# Fitting an antibody to VapC

A tyrosine on a strand of VapC, a putative bacterial ribonuclease, meets both chains of the starting antibody Fv. Around it, the binding site takes in a helical patch, nearby loops and the target's amino terminus. All structures and binding effects described here are computed, not measured.

Target sequence: MKKIQIDTNGYAAFKRNNPIALEILRTAEYIGISVVVIGELLGGFKGGNKEKKNMEELNKFLDSPRVYILQIDEETAEFYAKIYWGLKKKGNPIPSNDMWVAASTMRHGISLFTFDEHFHLIDGLILKNTTF

Starting design: VH: EVQLQESGPSLVKPSQTLSLTCSVTGDSGSLDGLSWIRKFPGNKLEYMGYINILGGAYYHPSLKSRISITRDTSKNQYYLQLNSVTTEDTATYYCASKHLDVWGAGTTVTVSS VL: DIVLTQSPATLSVTPGDSVSLSCRASQSIGRYLHWYQQKSHESPRLLIKYASDLESGIPSRFSGSGSGTDFTLSINSVETEDFGMYFCQQSVELPFTFGGGTKLEIK

Predicted structure:
């Protein structure tokens, strides 16, 4: 069963009809979206002038039977700490929200669909191939 | 662990509004939305609708003109309103998680004059 | 709406028998078929998701198979606690729909 999480830039690419994002989301049987990603999306919508349209589109996405909202729990925090320490030892800090997205991906045992190259720095994180 | 419990009247008269509450306890943050389902006499199950964590609702097309699903996040409660009921609305009503993996105990509602 | 047809309507068996319950969809639903058990005076309990994935805490004597339009729930060596109603449910599109149920009863 193909299970992925998307991050904020993956959602944005899907909404812009990026062909890679469209194909990945069409073929995934399970699409996770973290509450961290939802928070970033909602924050971005409030800063723009199309909040009503953007909210309608997000609601339709969240209503899909294939979409699962990924919560942050104690086990997620344990993955976050491992990621944080691993990146600190490498001298490669990344934004905290990206570490939470990676942690939730690993916590749920799925792969991450993202265009953000930061995530390659995280040991044990499985990334969805975006080069096809 | 999340627990769901329905509450409301067991008897409603025809043409009135049926109002039910689903109370959420335990790990309420693990819900990604709340569905309402009913089981008619004769064991037919009907999906009635759903409300997501952002408050957006979906309704079964056959009920759309008379159903409302709402929530109060401060109380961890979800509400079903079904207007203009008839005896055909007699059923056991359940709330459940979005993907129907967690169900409440159910509450039986009889519509009778 | 996607119609799910369950057969047989009633299945009478002795504990220890192995049984198969059928669910047929009116159109292809891929693997988006789920199985529930409902015993008397209880709420439905998820057994199998995505046609064949056993839910955590469900005994291994339960298994599911099929894809597209034809699906089967199998119970290997029925136990006394297995008697009750069994429903299939599709999740390919809203509204979700359920089959009419199969009653598994003691012979």
């Amino acid at each position: 069963m193909k299970k992925i999480q998307i991050d904020t830039n993956g959602y944005a690419a899907f909404k812009r009809n990026n062909p890679i994002a469209l194909e990945i989301l069409r073929t995934a049987e399970y699409i996770g979206i973290s509450v961290v990603v939802i928070g970033e999306l909602l924050g971005g919508f409030k800063g723009g002038n199309k909040e009503k349209k953007n909210m309608e589109e997000l609601n339709k996405f969240l209503d899909s039977p294939r979409v699962y909202i990924l919560q942050i729990d104690e086990e997620t925090a344990e993955f976050y700490a491992k990621i944080y320490w691993g990146l600190k030892k490498k001298g490669n800090p990344i934004p905290s929200n990206d570490m939470w997205v990676a942690a939730s991906t690993m916590r749920h045992g799925i792969s991450l669909f993202t265009f953000d190259e930061h995530f390659h720095l995280i040991d044990g994180l499985i990334l969805k191939n975006t080069t096809f | 662990e999340v627990q769901l419990q329905e509450s409301g009247p067991s008897l409603v008269k025809p043409s009135q509004t049926l109002s039910l509450t689903c109370s959420v306890t335990g790990d309420s943050g693990s819900l990604d939305g709340l569905s309402w389902i009913r089981k008619f006499p004769g064991n037919k199950l009907e999906y009635m609708g759903y409300i997501n964590i952002l408050g957006g609702a979906y309704y079964h097309p056959s009920l759309k003109s008379r159903i409302s699903i709402t929530r109060d996040t401060s109380k961890n409660q979800y509400y079903l309103q079904l207007n203009s009921v008839t005896t055909e609305d007699t059923a056991t009503y359940y709330c459940a998680s979005k993907h129907l993996d967690v169900w409440g105990a159910g509450t039986t509602v009889t519509v009778s004059s | 709406d996607i119609v799910l047809t369950q057969s047989p309507a009633t299945l009478s068996v002795t504990p220890g028998d192995s049984v198969s319950l059928s669910c047929r969809a009116s159109q292809s639903i891929g693997r988006y078929l789920h199985w529930y058990q409902q015993k008397s005076h209880e709420s439905p309990r998820l057994l199998i998701k995505y046609a064949s994935d056993l839910e955590s805490g469900i005994p291994s004597r339960f298994s599911g198979s099929g894809s597209g339009t034809d699906f089967t729930l199998s119970i290997n060596s029925v136990e006394t606690e297995d008697f009750g109603m069994y429903f299939c449910q599709q999740s390919v599109e809203l509204p979700f729909t359920f089959g009419g149920g199969t009653k598994l009863e003691i012979k």

Residues are numbered sequentially along each chain, not by an antibody scheme. Each step starts from the best design so far and is compared with it.

## The target strand and heavy-chain CDR-H1

Problem 1. How does heavy-chain Asp32Glu alter the way the binder recognises the target?

Solution. Predicted recognition improves. In CDR-H1, aspartate rests against target Ile69. Glutamate keeps that contact, adds target Tyr68 and hydrogen-bonds to the Ile69 backbone, probably because its extra methylene brings the carboxylate within reach. Heavy-chain Leu54 also gains contact with target Leu42 and Asn59. The substitution is carried forward.

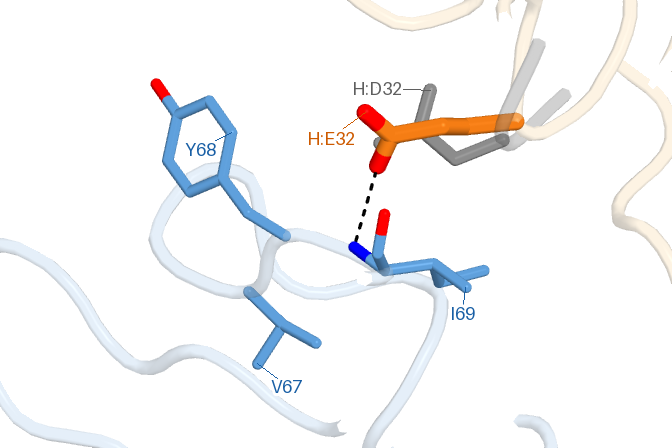
Heavy-chain Asp32Glu beside target Val67, Tyr68 and Ile69, with the old side chain gray, the new one orange and target residues blue. Here and below, any dashes link polar atoms that lie close in one sampled model; some don't hold up in repeat predictions, and the text doesn't count them.

Problem 2. Could heavy-chain Glu32Tyr boost binding?

Solution. No, predicted binding falls sharply. The variant has no reliable placement, so its contacts are unknown. A bulky ring plausibly cannot reproduce glutamate's fit against the backbone of target Ile69. Glutamate stays.

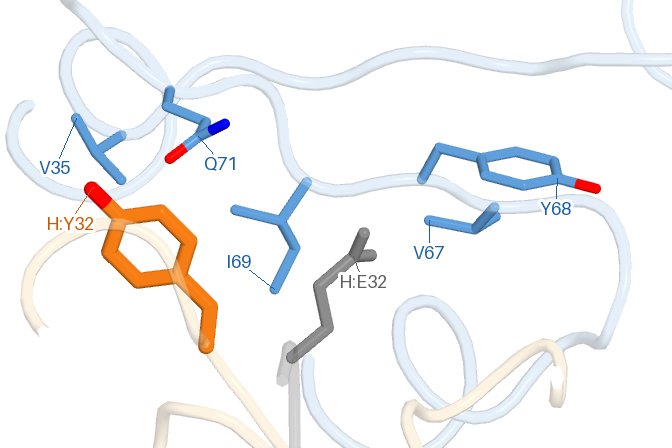
Heavy-chain Glu32Tyr with target Tyr68, Ile69, Gln71 and their neighbours.

## The light-chain edge and the wider interface

Problem 3. Is binding diminished in the light-chain Arg31Ile/Tyr32Asn/Ser91Ala variant?

Solution. No, it is predicted to be enhanced. In CDR-L1, Arg31 only grazes target Met1, whereas isoleucine settles against target Met1 and Glu29. Light-chain Tyr32 lies against target Glu29 and Arg66 and bonds to the Glu29 backbone, while asparagine makes no lasting contact. In CDR-L3, position 91 skims target Pro65 before and after. The new packing may outweigh the losses, but no substitution can be credited individually. All three are kept.

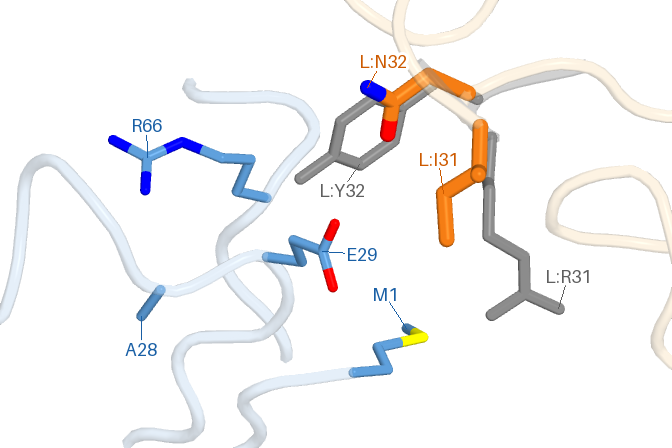
Light-chain Arg31Ile/Tyr32Asn near target Met1, Glu29 and Arg66.

Problem 4. Does heavy-chain Leu54Ala/His99Trp with light-chain Ile31Asp reduce affinity?

Solution. Yes, computed affinity drops steeply, and no dependable structure emerges. Beforehand, Leu54 in CDR-H2 covers target Leu42, Met55, Leu58, Asn59 and Leu62, a largely hydrophobic helical patch. His99 in CDR-H3 bonds to the backbone of target Val67 and leans on target Tyr68. Alanine may leave the patch uncovered, tryptophan may crowd the strand, and aspartate may repel target Glu29. These effects cannot be separated, and the set is dropped.

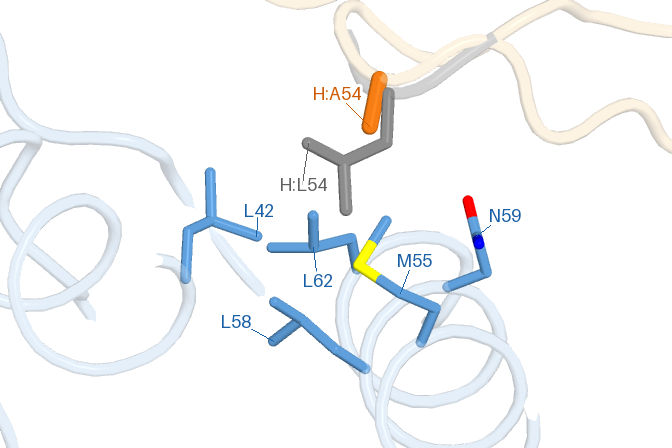
Heavy-chain Leu54Ala laid onto the earlier design's pose, with target Leu42, Met55, Leu58, Asn59 and Leu62.

## The helical patch and its surroundings

Problem 5. How does heavy-chain Asn52His alter recognition?

Solution. Modelled recognition worsens greatly. In CDR-H2, Asn52 hydrogen-bonds to target Asn59 and Asp63. Histidine bonds to and presses against Asn59 but loses Asp63, suggesting that its ring cannot bridge these residues as the compact amide does. Asparagine stays.

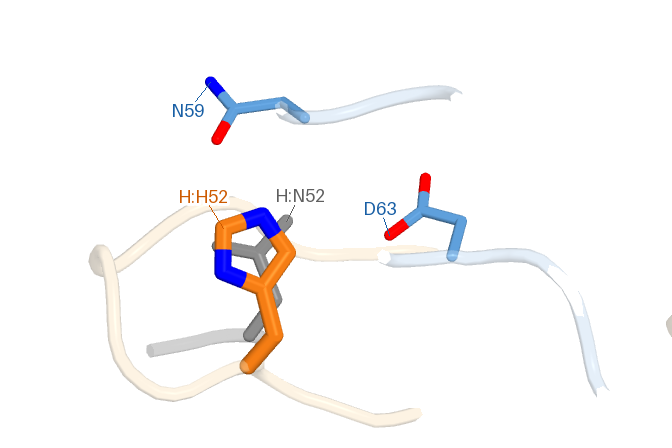
Heavy-chain Asn52His with target Asn59 and Asp63.

Problem 6. Could heavy-chain Glu32Trp/Tyr50Arg/Leu54Ala strengthen binding?

Solution. No, binding is expected to be much weaker. Tyr50 in CDR-H2 ordinarily rests on target Asp63, bonding to it and to the backbone of target Leu62. Arginine could in principle pair with Asp63, but the variant's position is too uncertain to tell. It also removes the strand-binding glutamate and the leucine over the hydrophobic patch, so the cause is unresolved. Nothing is kept.

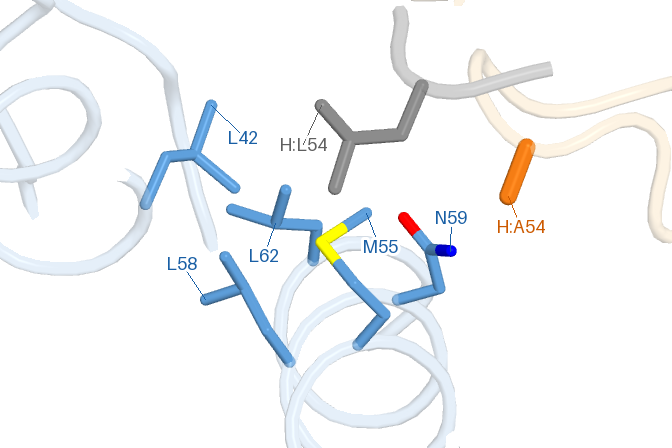
Heavy-chain Leu54Ala among target Leu42, Met55, Leu58, Asn59 and Leu62.

Problem 7. Is binding diminished by heavy-chain Glu32Val with light-chain Ile31Thr/Tyr50Phe?

Solution. Yes, predicted binding is greatly diminished. Valine touches target Ile69 and Gln71 but cannot make glutamate's backbone bond. Threonine trades isoleucine's packing for a hydrogen bond to target Glu29. In CDR-L2, phenylalanine contacts target Met1 and Tyr68 but lacks the hydroxyl that bonds to Tyr68. Heavy-chain Tyr50 also loses its hydrogen bonds. Weaker polar anchoring on the strand may be responsible, though no substitution is isolated. The set is discarded.

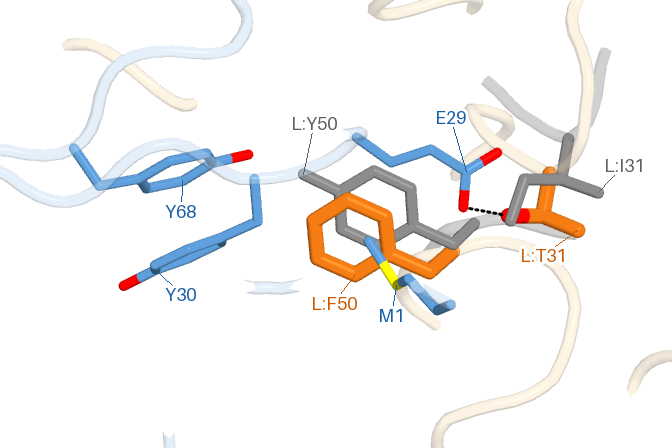
Light-chain Ile31Thr/Tyr50Phe with target Met1, Glu29, Tyr30 and Tyr68.

## Heavy-chain CDR-H2 along the target helix

Problem 8. Does heavy-chain Tyr50Phe reduce affinity?

Solution. No, computed affinity increases. The ring still lies against target Asp63, while the hydrogen bonds to Asp63 and the backbone of target Leu62 disappear. The contacts do not explain the gain, although a buried hydroxyl's bonds do not always repay the cost of shedding water. Phenylalanine is carried forward.

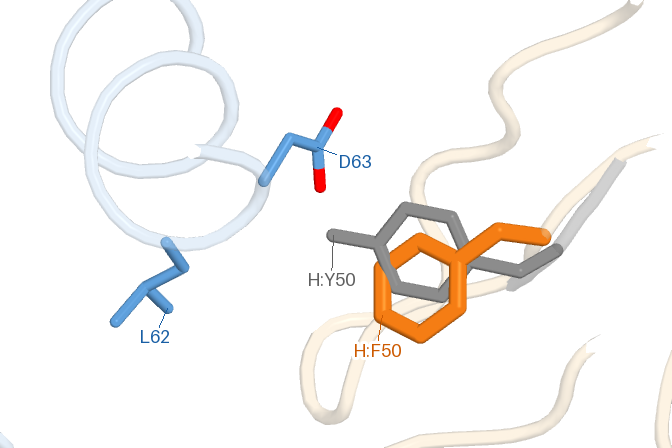
Heavy-chain Tyr50Phe beside target Leu62 and Asp63.

Problem 9. How does heavy-chain Gly56Ser change recognition?

Solution. Recognition is predicted to improve. Glycine scarcely reaches target Asn59, whereas serine sits against it. Meanwhile, heavy-chain Ile53 loses contact with target Leu62, and heavy-chain Leu54 with target Asn59. A small polar side chain may suit the space beside this amide well enough to compensate. Serine is kept.

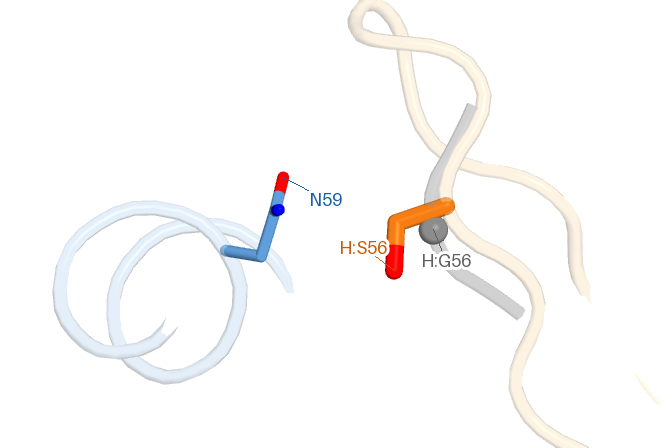
Heavy-chain Gly56Ser beside target Asn59.

Problem 10. Could heavy-chain Asn52Ser/Leu54Ala/Ser56Leu boost binding?

Solution. No, modelled binding is far weaker, with no trustworthy bound arrangement. The substitutions alter the bridge between target Asn59 and Asp63, shrink the side chain covering the target's leucines, and add bulk beside Asn59. Any of these could contribute, and none is kept.

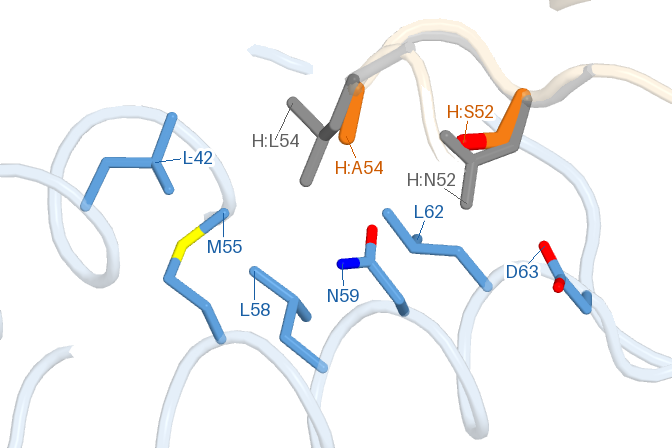
Heavy-chain Asn52Ser/Leu54Ala laid onto the earlier design's pose, near target Leu42, Leu58, Asn59, Leu62 and Asp63.

Problem 11. Is binding diminished by heavy-chain Asn52Ser alone?

Solution. Yes, it is predicted to be severely diminished. Serine bonds to target Asn59 but appears too short to hold target Asp63 as well. Heavy-chain Leu54 also gains target Asn59 and loses target Leu42. This substitution could therefore account for much of the previous step's loss. Asparagine stays.

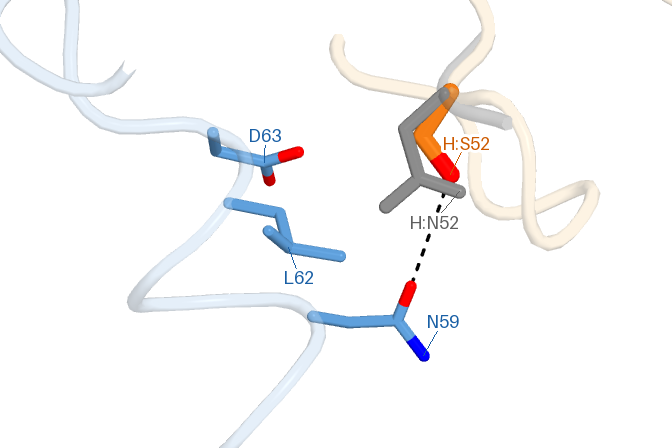
Heavy-chain Asn52Ser with target Asn59, Leu62 and Asp63.

Problem 12. Does heavy-chain Tyr58His reduce affinity?

Solution. No, predicted affinity seems steady. Either ring only brushes target Asp63, which may explain the indifference. Light-chain Leu94 gains contact with that aspartate without evident benefit. The best design so far retains tyrosine.

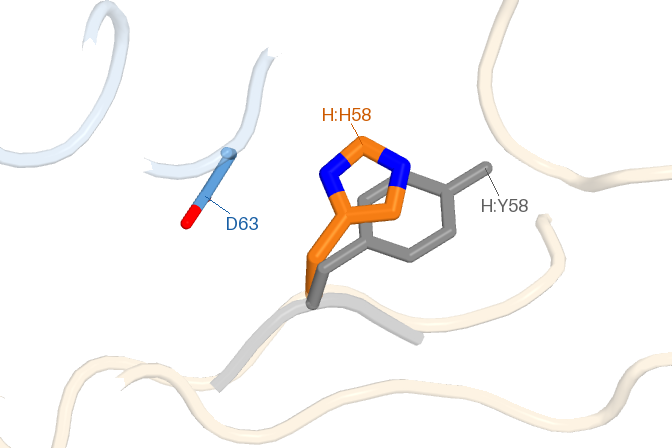
Heavy-chain Tyr58His near target Asp63.

Problem 13. How does heavy-chain Asn52Leu/Tyr58Phe/His99Ile alter recognition?

Solution. Computed recognition worsens sharply, and the variant cannot be placed with confidence. Leucine's side chain cannot hydrogen-bond to target Asn59 or Asp63, and isoleucine may forfeit histidine's hold on target Val67 and Tyr68. Heavy-chain position 58 seems a less likely cause, given its marginal contact. The set is dropped.

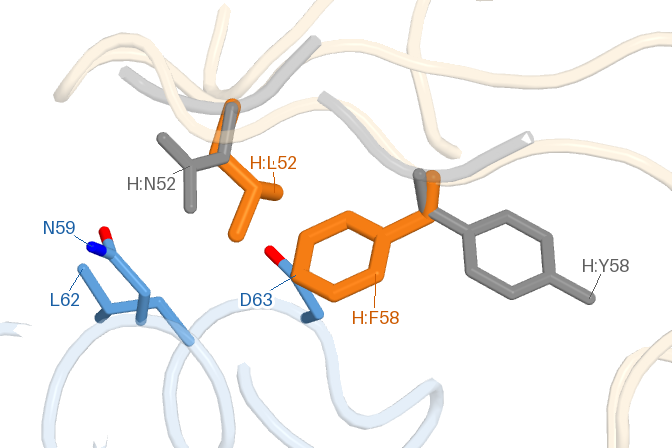
Heavy-chain Asn52Leu/Tyr58Phe laid onto the earlier design's pose, with target Asn59, Leu62 and Asp63.

Problem 14. Could heavy-chain Asn52Thr strengthen binding?

Solution. No, binding is expected to weaken. Like histidine and serine, threonine keeps the bond to target Asn59 but loses target Asp63, again suggesting that the bridge matters. Heavy-chain Phe50 also leaves Asp63, while light-chain Leu94 meets it and heavy-chain Leu54 meets Asn59. The contacts do not clearly explain why this loss is milder. Asparagine stays.

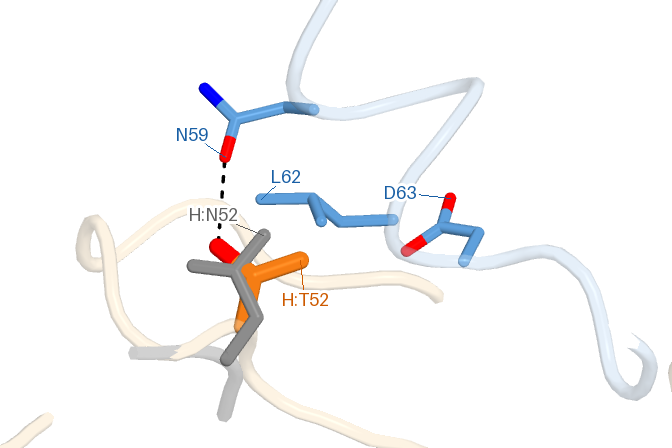
Heavy-chain Asn52Thr with target Asn59, Leu62 and Asp63.

## The whole interface

The best design overall comes from step 9 and is predicted to bind far better than the start, with a confidently modelled interface. It carries heavy-chain Asp32Glu/Tyr50Phe/Gly56Ser and light-chain Arg31Ile/Tyr32Asn/Ser91Ala.

Final design: VH: EVQLQESGPSLVKPSQTLSLTCSVTGDSGSLEGLSWIRKFPGNKLEYMGFINILGSAYYHPSLKSRISITRDTSKNQYYLQLNSVTTEDTATYYCASKHLDVWGAGTTVTVSS VL: DIVLTQSPATLSVTPGDSVSLSCRASQSIGINLHWYQQKSHESPRLLIKYASDLESGIPSRFSGSGSGTDFTLSINSVETEDFGMYFCQQAVELPFTFGGGTKLEIK

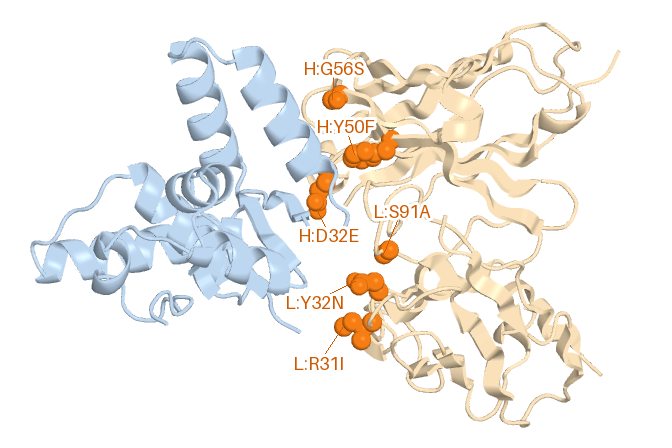
The final complex, with the target pale blue, the binder pale orange and side chains that differ from the start as orange spheres.

Along the strand, the predictions favour glutamate at heavy-chain position 32, long enough to reach the backbone of target Ile69. Along the helix, they favour heavy-chain Asn52 bridging target Asn59 and Asp63, flanked by a hydroxyl-free ring at heavy-chain position 50 and a small serine at 56. The light chain's Ile31, Asn32 and Ala91 are favoured as a group.

Other supporting residues are never varied alone: heavy-chain Leu54 covers the hydrophobic patch, heavy-chain Lys98 and His99 bond to target backbone, and light-chain Tyr50 bonds to target Tyr68. Keeping them is the cautious choice. The predictions argue against a bulky aromatic at heavy-chain position 32, every tested replacement of heavy-chain Asn52 and, on evidence from combined substitutions only, shrinking heavy-chain Leu54 to alanine.